The target is a bacterial acylneuraminate cytidylyltransferase.

Target sequence: MGKYINNDRILVLIPARGGSKGIPFKNLALVGDKPLIAHTIEAANNCNLSMSVIVSTDSEDIAKIALKFGAEVPFLRPTHLALDHSPTIESVVYTIEKLKNMGRTFDTLILLQPTSPLRSEIDILSALNLFYQSNRQGVVSVSLADVKPILLRTIKSNYLLPLISTSSKSNSSIRRQDMEEVYIVNGAIYINSISEVDSTLSFNDNSIPYIMPRERSIDIDTLEDLEKARALFKVAN

Starting nanobody, numbered sequentially along the chain: QVQLVESGGGLVQAGGSLRLSCAASGFTSILNITYWYRQAPGKEREWVAAILLLLGSKEYADSVKGRFTISRDNAKNTVYLQMNSLKPEDTAVYYCYVTSEEDYWGQGTQVTVSA

Folding the sequences together gives this model.
Amino acid sequence: MGKYINNDRILVLIPARGGSKGIPFKNLALVGDKPLIAHTIEAANNCNLSMSVIVSTDSEDIAKIALKFGAEVPFLRPTHLALDHSPTIESVVYTIEKLKNMGRTFDTLILLQPTSPLRSEIDILSALNLFYQSNRQGVVSVSLADVKPILLRTIKSNYLLPLISTSSKSNSSIRRQDMEEVYIVNGAIYINSISEVDSTLSFNDNSIPYIMPRERSIDIDTLEDLEKARALFKVAN
Amino acid sequence: QVQLVESGGGLVQAGGSLRLSCAASGFTSILNITYWYRQAPGKEREWVAAILLLLGSKEYADSVKGRFTISRDNAKNTVYLQMNSLKPEDTAVYYCYVTSEEDYWGQGTQVTVSA
């Protein structure tokens, strides 16, 4: 990795809007002895690489805390890019273009969601190594899913429909232990070449997997998730 | 260490007002966030309002915007929820929830709004 990094200008972007439907001030709520967002900022800084670690936020509260924990906030995100329905890709494109207009250019994007407080510098470095080894193909972090896709159904007009259609006549002969392992995107790490980032990019469709253990793949959306994360930090520490 | 004492609940006619108090002690973090949650019979607990100690920023659920006001008296270490223009659907047990280094819930105070 050291021989790949020497000429690579890396932007670490941490998107953190102030609003949240589930938990008000979620990114500033304490997990352990630090705000939620601080765990991600510190994971990025603990990589000990020459990277620009930037928080994209519309919130002055988040900006103040991000600066305290060693990230940059060179400008605030416009409010129209921080709505509940605003796609993350739009704020990412906006941020990259504004940095370019300020004379700051990059080769690699590392996108880190602050809602993954157990993703560490080891995960970031491992994912970055996969990015270089794959000749800079998009990387996405995943974890082993705790579901059996053949058993999944949707409900449409009061009828059950299989989520995954199989044409196998011997569907009942597929043993549970013979099913292919499936993975879920956990939202913790995305890595792309900056040259490929535009409004059509789908981060979840990155093809190179970085596999994370389920126990480090917590994504905080609800109060219950926050309580679980806090409990895990008490045990780990 | 941390203690939360809620007060101010009661019975009120629709259109009336109540002021809830959450007196807190034992907090040391400047990132203290105080929430008001409520839980109506047969429903999930939902947040209503929140105040962040750092810059005094406030958030409200859509169902109460313009009617409820959250505030803090730092000298008394007390957070208030002023509830105006109360409706029968505001009937619930109201909980103070404080997050600092750990999670702390109050015991709850009943608010009943009669038609």
């Amino acid at each position: 990795m050291g021989k790949y990094i020497n000429n690579d200008r890396i932007l670490v972007l941490i998107p953190a809007r102030g609003g949240s439907k589930g938990i008000p001030f979620k990114n500033l709520a304490l997990v352990g002895d630090k705000p939620l967002i601080a765990h991600t900022i510190e994971a990025a800084n603990n990589c000990n690489l020459s990277m620009s670690v930037i928080v994209s936020t519309d919130s002055e509260d988040i900006a103040k805390i991000a600066l305290k924990f060693g990230a940059e906030v060179p400008f605030l995100r416009p409010t129209h890019l921080a709505l509940d329905h605003s796609p993350t890709i739009e704020s990412v494109v906006y941020t990259i273009e504004k940095l370019k207009n300020m004379g700051r250019t990059f080769d690699t994007l590392i996108l880190l969601q602050p809602t993954s407080p157990l993703r560490s510098e080891i995960d970031i470095l491992s994912a970055l190594n996969l990015f270089y080894q794959s000749n800079r193909q998009g990387v996405v972090s995943v974890s082993l899913a705790d579901v059996k896709p053949i058993l999944l159904r949707t409900i449409k007009s009061n009828y059950l429909l299989p989520l995954i259609s199989t044409s196998s006549k011997s569907n009942s002969s597929i043993r549970r232990q013979d099913m292919e392992e499936v993975y879920i995107v956990n939202g913790a790490i995305y890595i792309n070449s900056i040259s490929e980032v535009d409004s059509t990019l789908s981060f979840n469709d990155n093809s190179i997997p970085y596999i994370m253990p389920r126990e480090r793949s917590i994504d905080i959306d609800t109060l219950e998730d926050l309580e679980k994360a806090r409990a895990l930090f008490k045990v780990a520490n | 260490q941390v203690q939360l004492v809620e007060s101010g609940g009661g019975l009120v006619q629709a259109g009336g007002s109540l002021r809830l108090s959450c007196a807190a002690s034992g907090f040391t973090s400047i990132l203290n966030i105080t929430y008001w949650y409520r839980q109506a019979p047969g429903k999930e607990r939902e947040w209503v309002a929140a105040i962040l100690l750092l810059l005094g920023s406030k958030e409200y659920a859509d169902s109460v915007k313009g009617r409820f006001t959250i505030s803090r008296d730092n000298a008394k270490n007390t957070v208030y929820l002023q509830m105006n223009s109360l409706k029968p659907e505001d009937t619930a047990v109201y909980y103070c929830y404080v997050t600092s280094e750990e999670d702390y819930w109050g015991q709850g105070t009943q608010v009943t709004v009669s038609a």

All structures and outcomes here come from comparing computed models, not from measurements.

## Mutant 1

Q: If the starting binder's Ile51 goes to Leu, Leu52 to Arg and Thr99 to Pro, is predicted binding stronger or weaker?

A: Much weaker, with no reliable pose. In the starting design, our template, Leu52 lies against target Phe25 and Asp61, Ile51 grazes Phe25, and Thr99 hydrogen-bonds to target Arg230. Proline cannot make that side-chain bond, but any of the swaps could be responsible.

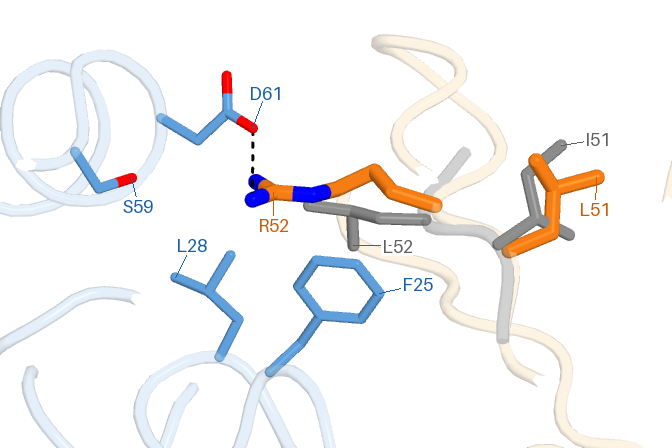
Leu52 to Arg and Ile51 to Leu near target Phe25 and Asp61, with old side chains gray, new ones orange and target residues blue. In every panel, a dashed line is a polar contact in that particular model; the text goes by what most predictions agree on, which may be fewer bonds.

## Mutant 2

Q: Would a mutant with Ser29 to Tyr, Glu59 to Gln and Ser100 to Tyr outcompete the template?

A: No, it is predicted to lose badly. Neither tyrosine finds a firm contact. Gln59 bonds to the target's Gly18 backbone and keeps Phe25, but gives up Pro24. Binder Leu31 and Leu54 also lose target Ile65, suggesting poorer hydrophobic packing.

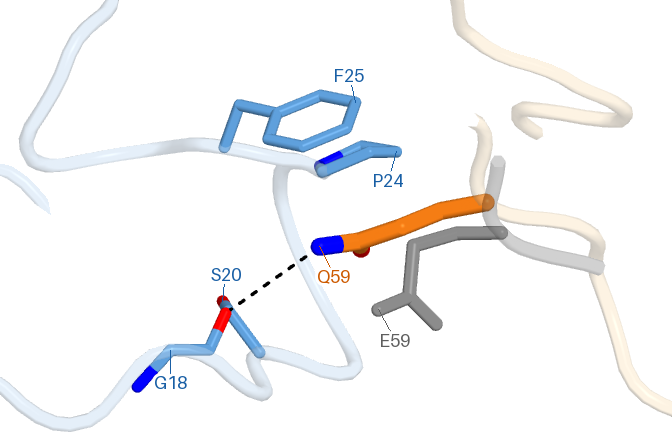
Glu59 to Gln near target Gly18, Pro24 and Phe25.

## Mutant 3

Q: What does Ser29 to Arg, in CDR1, do to the modelled strength of the complex?

A: It weakens it. Serine skims target Leu30, and arginine only brushes Asp33. Binder Asn32 gains contacts, but Leu31 leaves target Pro35 and Ile65, and Leu54 leaves Lys64. That lost packing may outweigh the gains.

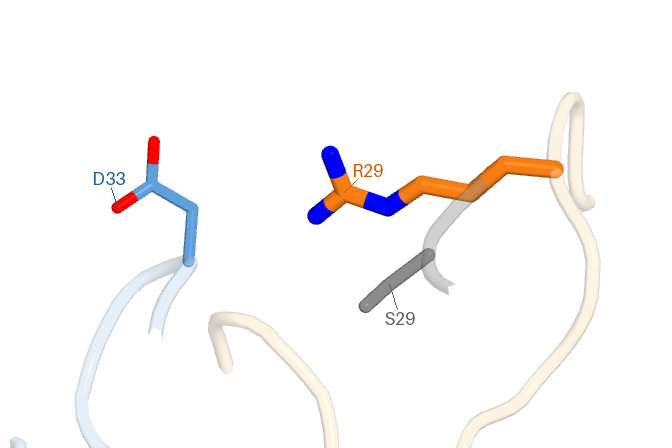
Ser29 to Arg near target Asp33, with the old binder laid onto the new pose.

## Mutant 4

Q: With Leu31 to Asn, Tyr35 to Phe and Leu54 to Trp, would you expect a stronger or weaker binder?

A: Weaker, in the model. Polar Asn31 gives up leucine's packing on target Leu30, Pro35 and Ile65, though Trp54 covers the last two. Phe35 lacks the hydroxyl that bonded to the target's Pro24 backbone. These effects cannot be separated.

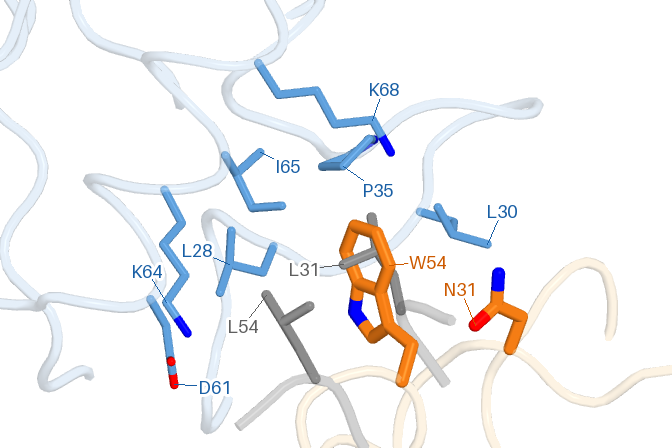
Leu54 to Trp and Leu31 to Asn near target Leu30, Pro35, Lys64 and Ile65.

## Mutant 5

Q: Would Ser57 to Thr, in CDR2, beat the template?

A: No, it is predicted to lose. Both residues touch target Phe25 and hydrogen-bond to Asp61, so local contacts do not explain it. Binder Trp47 loses its bond to the target's Lys21 backbone, perhaps because the added methyl shifts the fit.

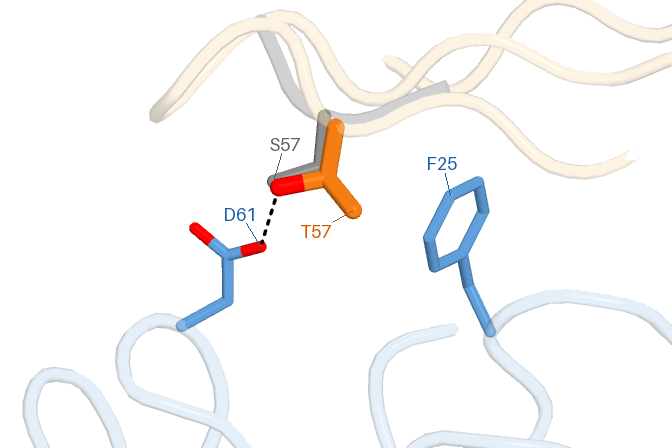
Ser57 to Thr beside target Phe25 and Asp61.

## Mutant 6

Q: How do Glu59 to Phe, Thr99 to Gln and Glu102 to Gln affect predicted binding?

A: They weaken it greatly, leaving no dependable pose. Glu59 rests on target Pro24 and Phe25 in the template, where a ring might not fit. Thr99's bond to target Arg230 is at risk, and neutral Gln102 cannot keep the salt bridge to target Lys234.

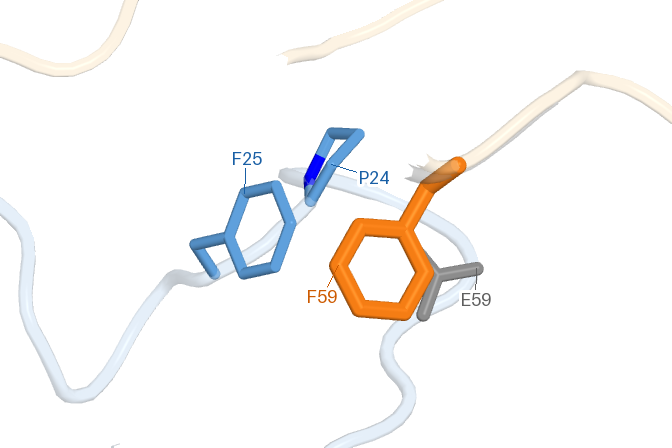
Glu59 to Phe near target Pro24 and Phe25, with the mutant laid onto the template's pose.

## Mutant 7

Q: Does Thr99 to Gln alone, in CDR3, make a stronger or weaker binder?

A: Neither; predicted binding is comparable, and the template stays. Glutamine trades the bond to target Arg230 for packing on Ala29 and Leu30 and a bond to the Leu30 backbone. The binder's Glu101 backbone picks up Arg230. This swap alone therefore does not explain mutant 6.

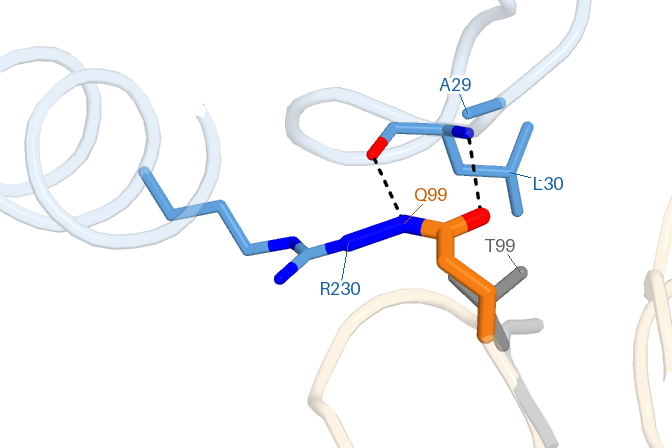
Thr99 to Gln among target Ala29, Leu30 and Arg230.

## Mutant 8

Q: Would Tyr97 to Gln outcompete the template?

A: No, the model puts it behind. The tyrosine ring lies against Leu223 on a target helix, while glutamine finds no lasting partner. Binder Thr99 also loses target Arg230. This exposed leucine seems to favor a broad nonpolar surface.

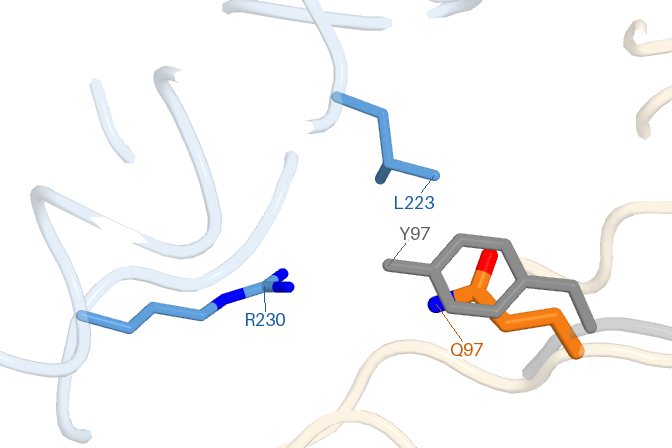
Tyr97 to Gln near target Leu223 and Arg230.

## Mutant 9

Q: What do Leu31 to Met, Leu55 to Ala and Lys58 to Asp do to the complex?

A: They weaken predicted binding sharply, and no convincing pose emerges. Leu31 normally covers target Leu30, Pro35 and Ile65, Leu55 meets Glu60 and Asp61, and Lys58 grazes Phe25. Lost bulk and added negative charge near that acidic patch are possible causes.

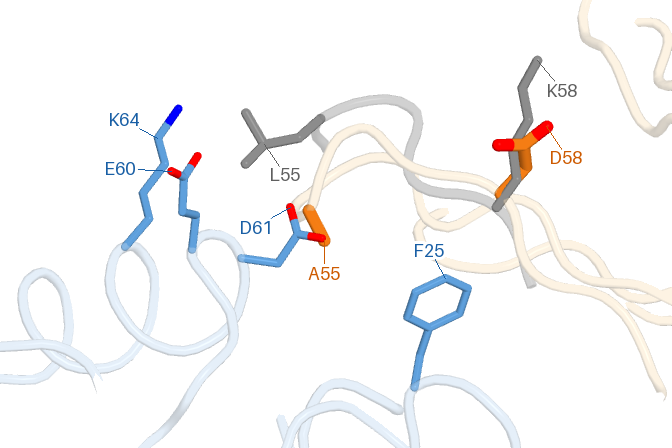
Leu55 to Ala and Lys58 to Asp near target Phe25, Glu60 and Asp61, with the mutant laid onto the template's pose.

## Mutant 10

Q: If Asp103 in CDR3 becomes Ser, is the binder stronger or weaker?

A: Much stronger by prediction, and this becomes the template. Aspartate forms a salt bridge with target Arg230 but sits close to negatively charged Glu227. Neutral serine still hydrogen-bonds to Arg230. Relieving the repulsion is apparently worth more than the salt bridge.

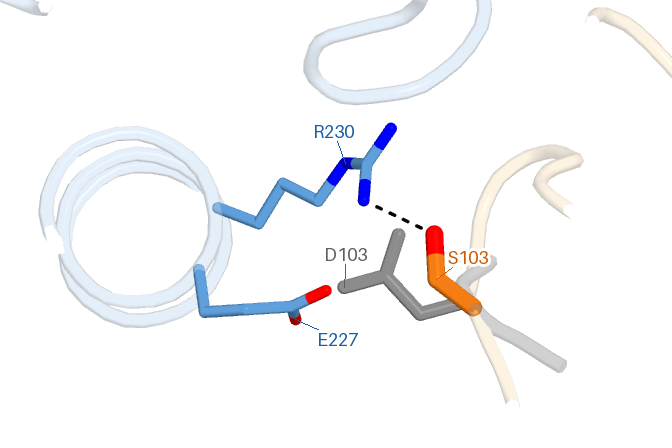
Asp103 to Ser beside target Glu227 and Arg230.

## Mutant 11

Q: Would Ile33 to Val, in CDR1, win against the new template?

A: No, it is expected to lose heavily. Isoleucine spans target Phe25 and Ala29, whereas valine, one carbon shorter, reaches only Phe25. This hydrophobic spot appears to need filling completely.

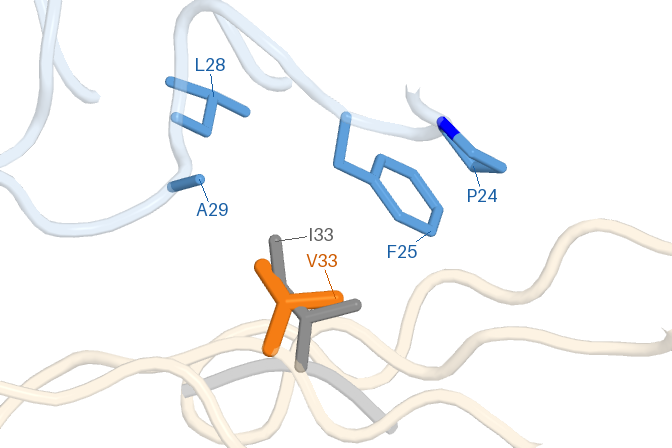
Ile33 to Val beside target Phe25 and Ala29.

## Mutant 12

Q: What do Leu54 to Ile, Leu55 to Phe and Glu101 to Ile do to modelled binding?

A: They strengthen it, and all are carried forward. In this template Leu55 touches only target Asp61, while Phe55 extends along the helix to Lys64 and Ile65. Position 54 has no stable contact before or after, and Ile101 keeps glutamate's contacts with target Gly32 and Asp33. Broader packing at 55 or removing an acid beside Asp33 could each help, but neither is tested alone.

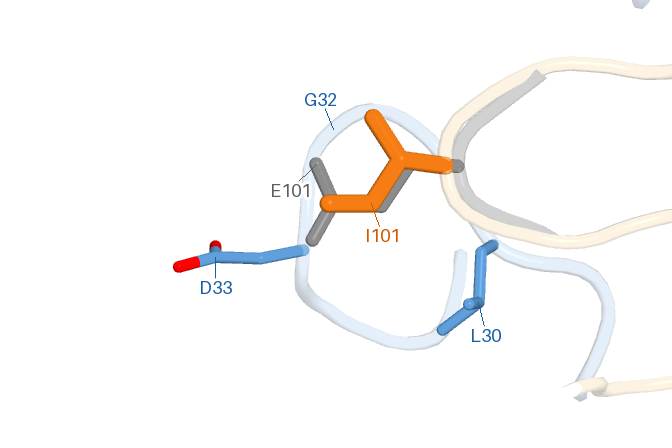
Glu101 to Ile near target Leu30, Gly32 and Asp33.

## Mutant 13

Q: With Thr99 to Leu, would you call the result stronger or weaker?

A: Stronger in the prediction, so it becomes the template. Thr99 by now only grazes target Arg230, whereas leucine packs against Ala29 and Arg230. The binder backbone at 100 to 102 gains hydrogen bonds to Arg230, while Ser103 loses its own and Ile101 leaves target Gly32. Leucine may settle the loop around the arginine. Glutamine also reached Ala29, on an earlier template, without a gain, so reach alone seems insufficient.

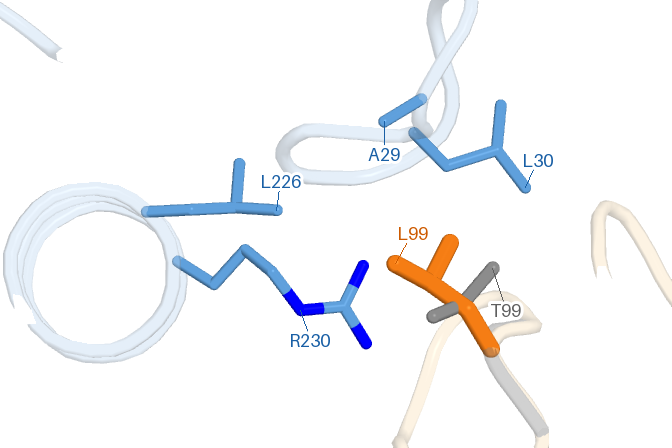
Thr99 to Leu among target Ala29, Leu30 and Arg230.

## Mutant 14

Q: Would Ile101 to Val outcompete the template?

A: Plausibly not; the model has them evenly matched, so isoleucine stays. Both bond to target Arg230 through the backbone, which probably makes the shorter side chain unimportant.

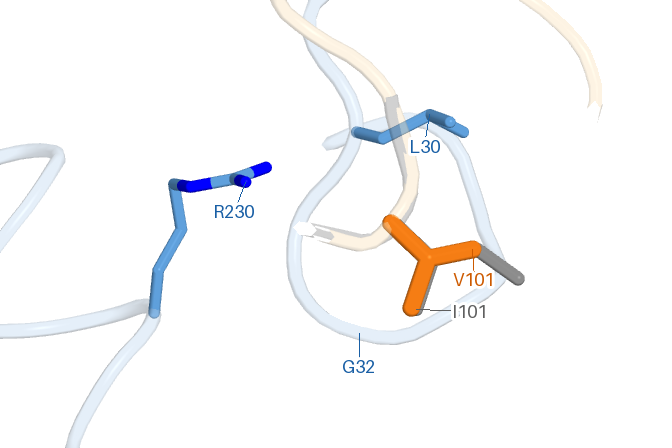
Ile101 to Val near target Leu30, Gly32 and Arg230.

## Mutant 15

Q: What do Asn32 to Thr, Ala50 to Asp and Glu102 to Gly do to predicted binding?

A: They weaken it severely, with no credible pose. Template Asn32 bonds to the target backbone at Leu28 and Leu30, Ala50 nestles against Pro24 and Phe25, and the Glu102 backbone holds Arg230. Lost bonds, a buried charge or a looser loop could each contribute.

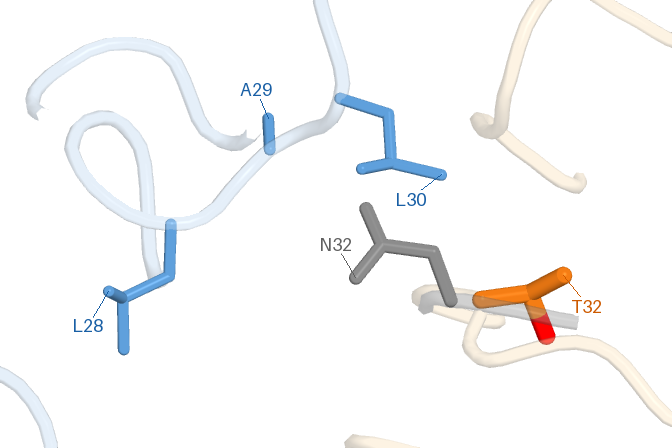
Asn32 to Thr near target Leu28, Ala29 and Leu30, with the mutant laid onto the template's pose.

## Mutant 16

Q: With Ala50 to Val, Ser57 to Thr and Ser103 to Thr, is the binder stronger or weaker?

A: Far weaker, according to the model, which finds no trustworthy pose. Ala50 and Ser57 both adjoin target Phe25, where branched replacements may crowd the fit, while Ser103 only skims Arg230. Only Thr57 has been tried alone, and it was unfavorable.

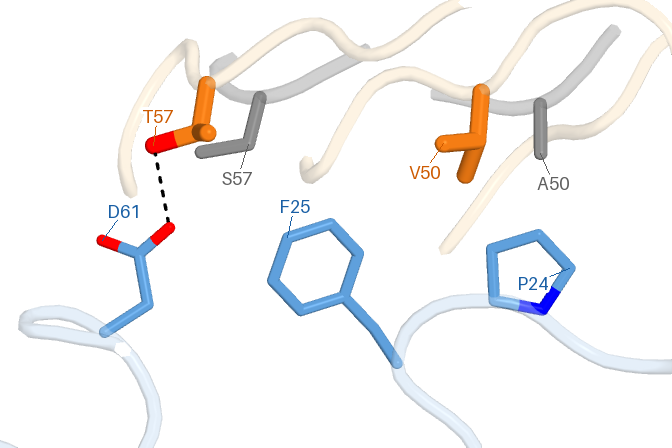
Ser57 to Thr and Ala50 to Val near target Pro24, Phe25 and Asp61.

## What the target favors

The best design is mutant 13, predicted to bind far better than the start. It carries Leu54 to Ile, Leu55 to Phe, Thr99 to Leu, Glu101 to Ile and Asp103 to Ser.

Final sequence: QVQLVESGGGLVQAGGSLRLSCAASGFTSILNITYWYRQAPGKEREWVAAILLIFGSKEYADSVKGRFTISRDNAKNTVYLQMNSLKPEDTAVYYCYVLSIESYWGQGTQVTVSA

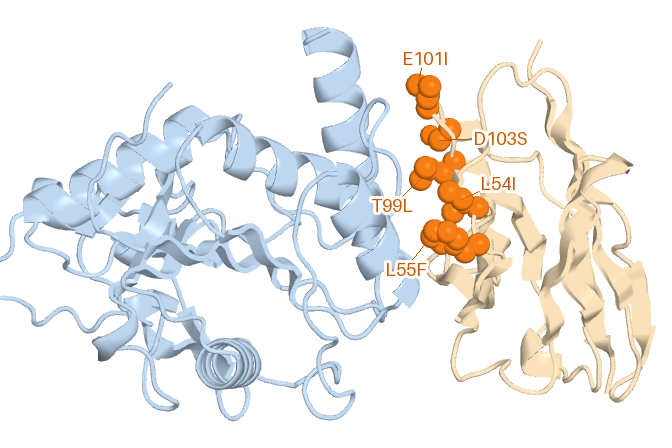
The final complex, target pale blue and binder pale orange, with side chains that differ from the start as orange spheres.

The predictions favor close packing around target Pro24 and Phe25 by binder Ile33, Tyr35, Trp47, Ala50, Leu52 and Glu59. Position 33 needs isoleucine's reach to target Ala29, serine suits 57, and 50 is probably best kept small. Binder Asn32, Tyr35 and Trp47 supply hydrogen bonds to the target backbone, and Phe55 covers the helix from Asp61 to Ile65.

Against the target helix bearing Leu223 and Arg230, the models favor a tyrosine ring at binder 97, leucine at 99 and a small neutral residue at 103. The backbone at 100 to 102 holds Arg230, and either isoleucine or valine serves at 101.

The predictions argue against an acid near target Glu227, trimming the side chains at binder 33 or 97, arginine at 29, and extra bulk at 57.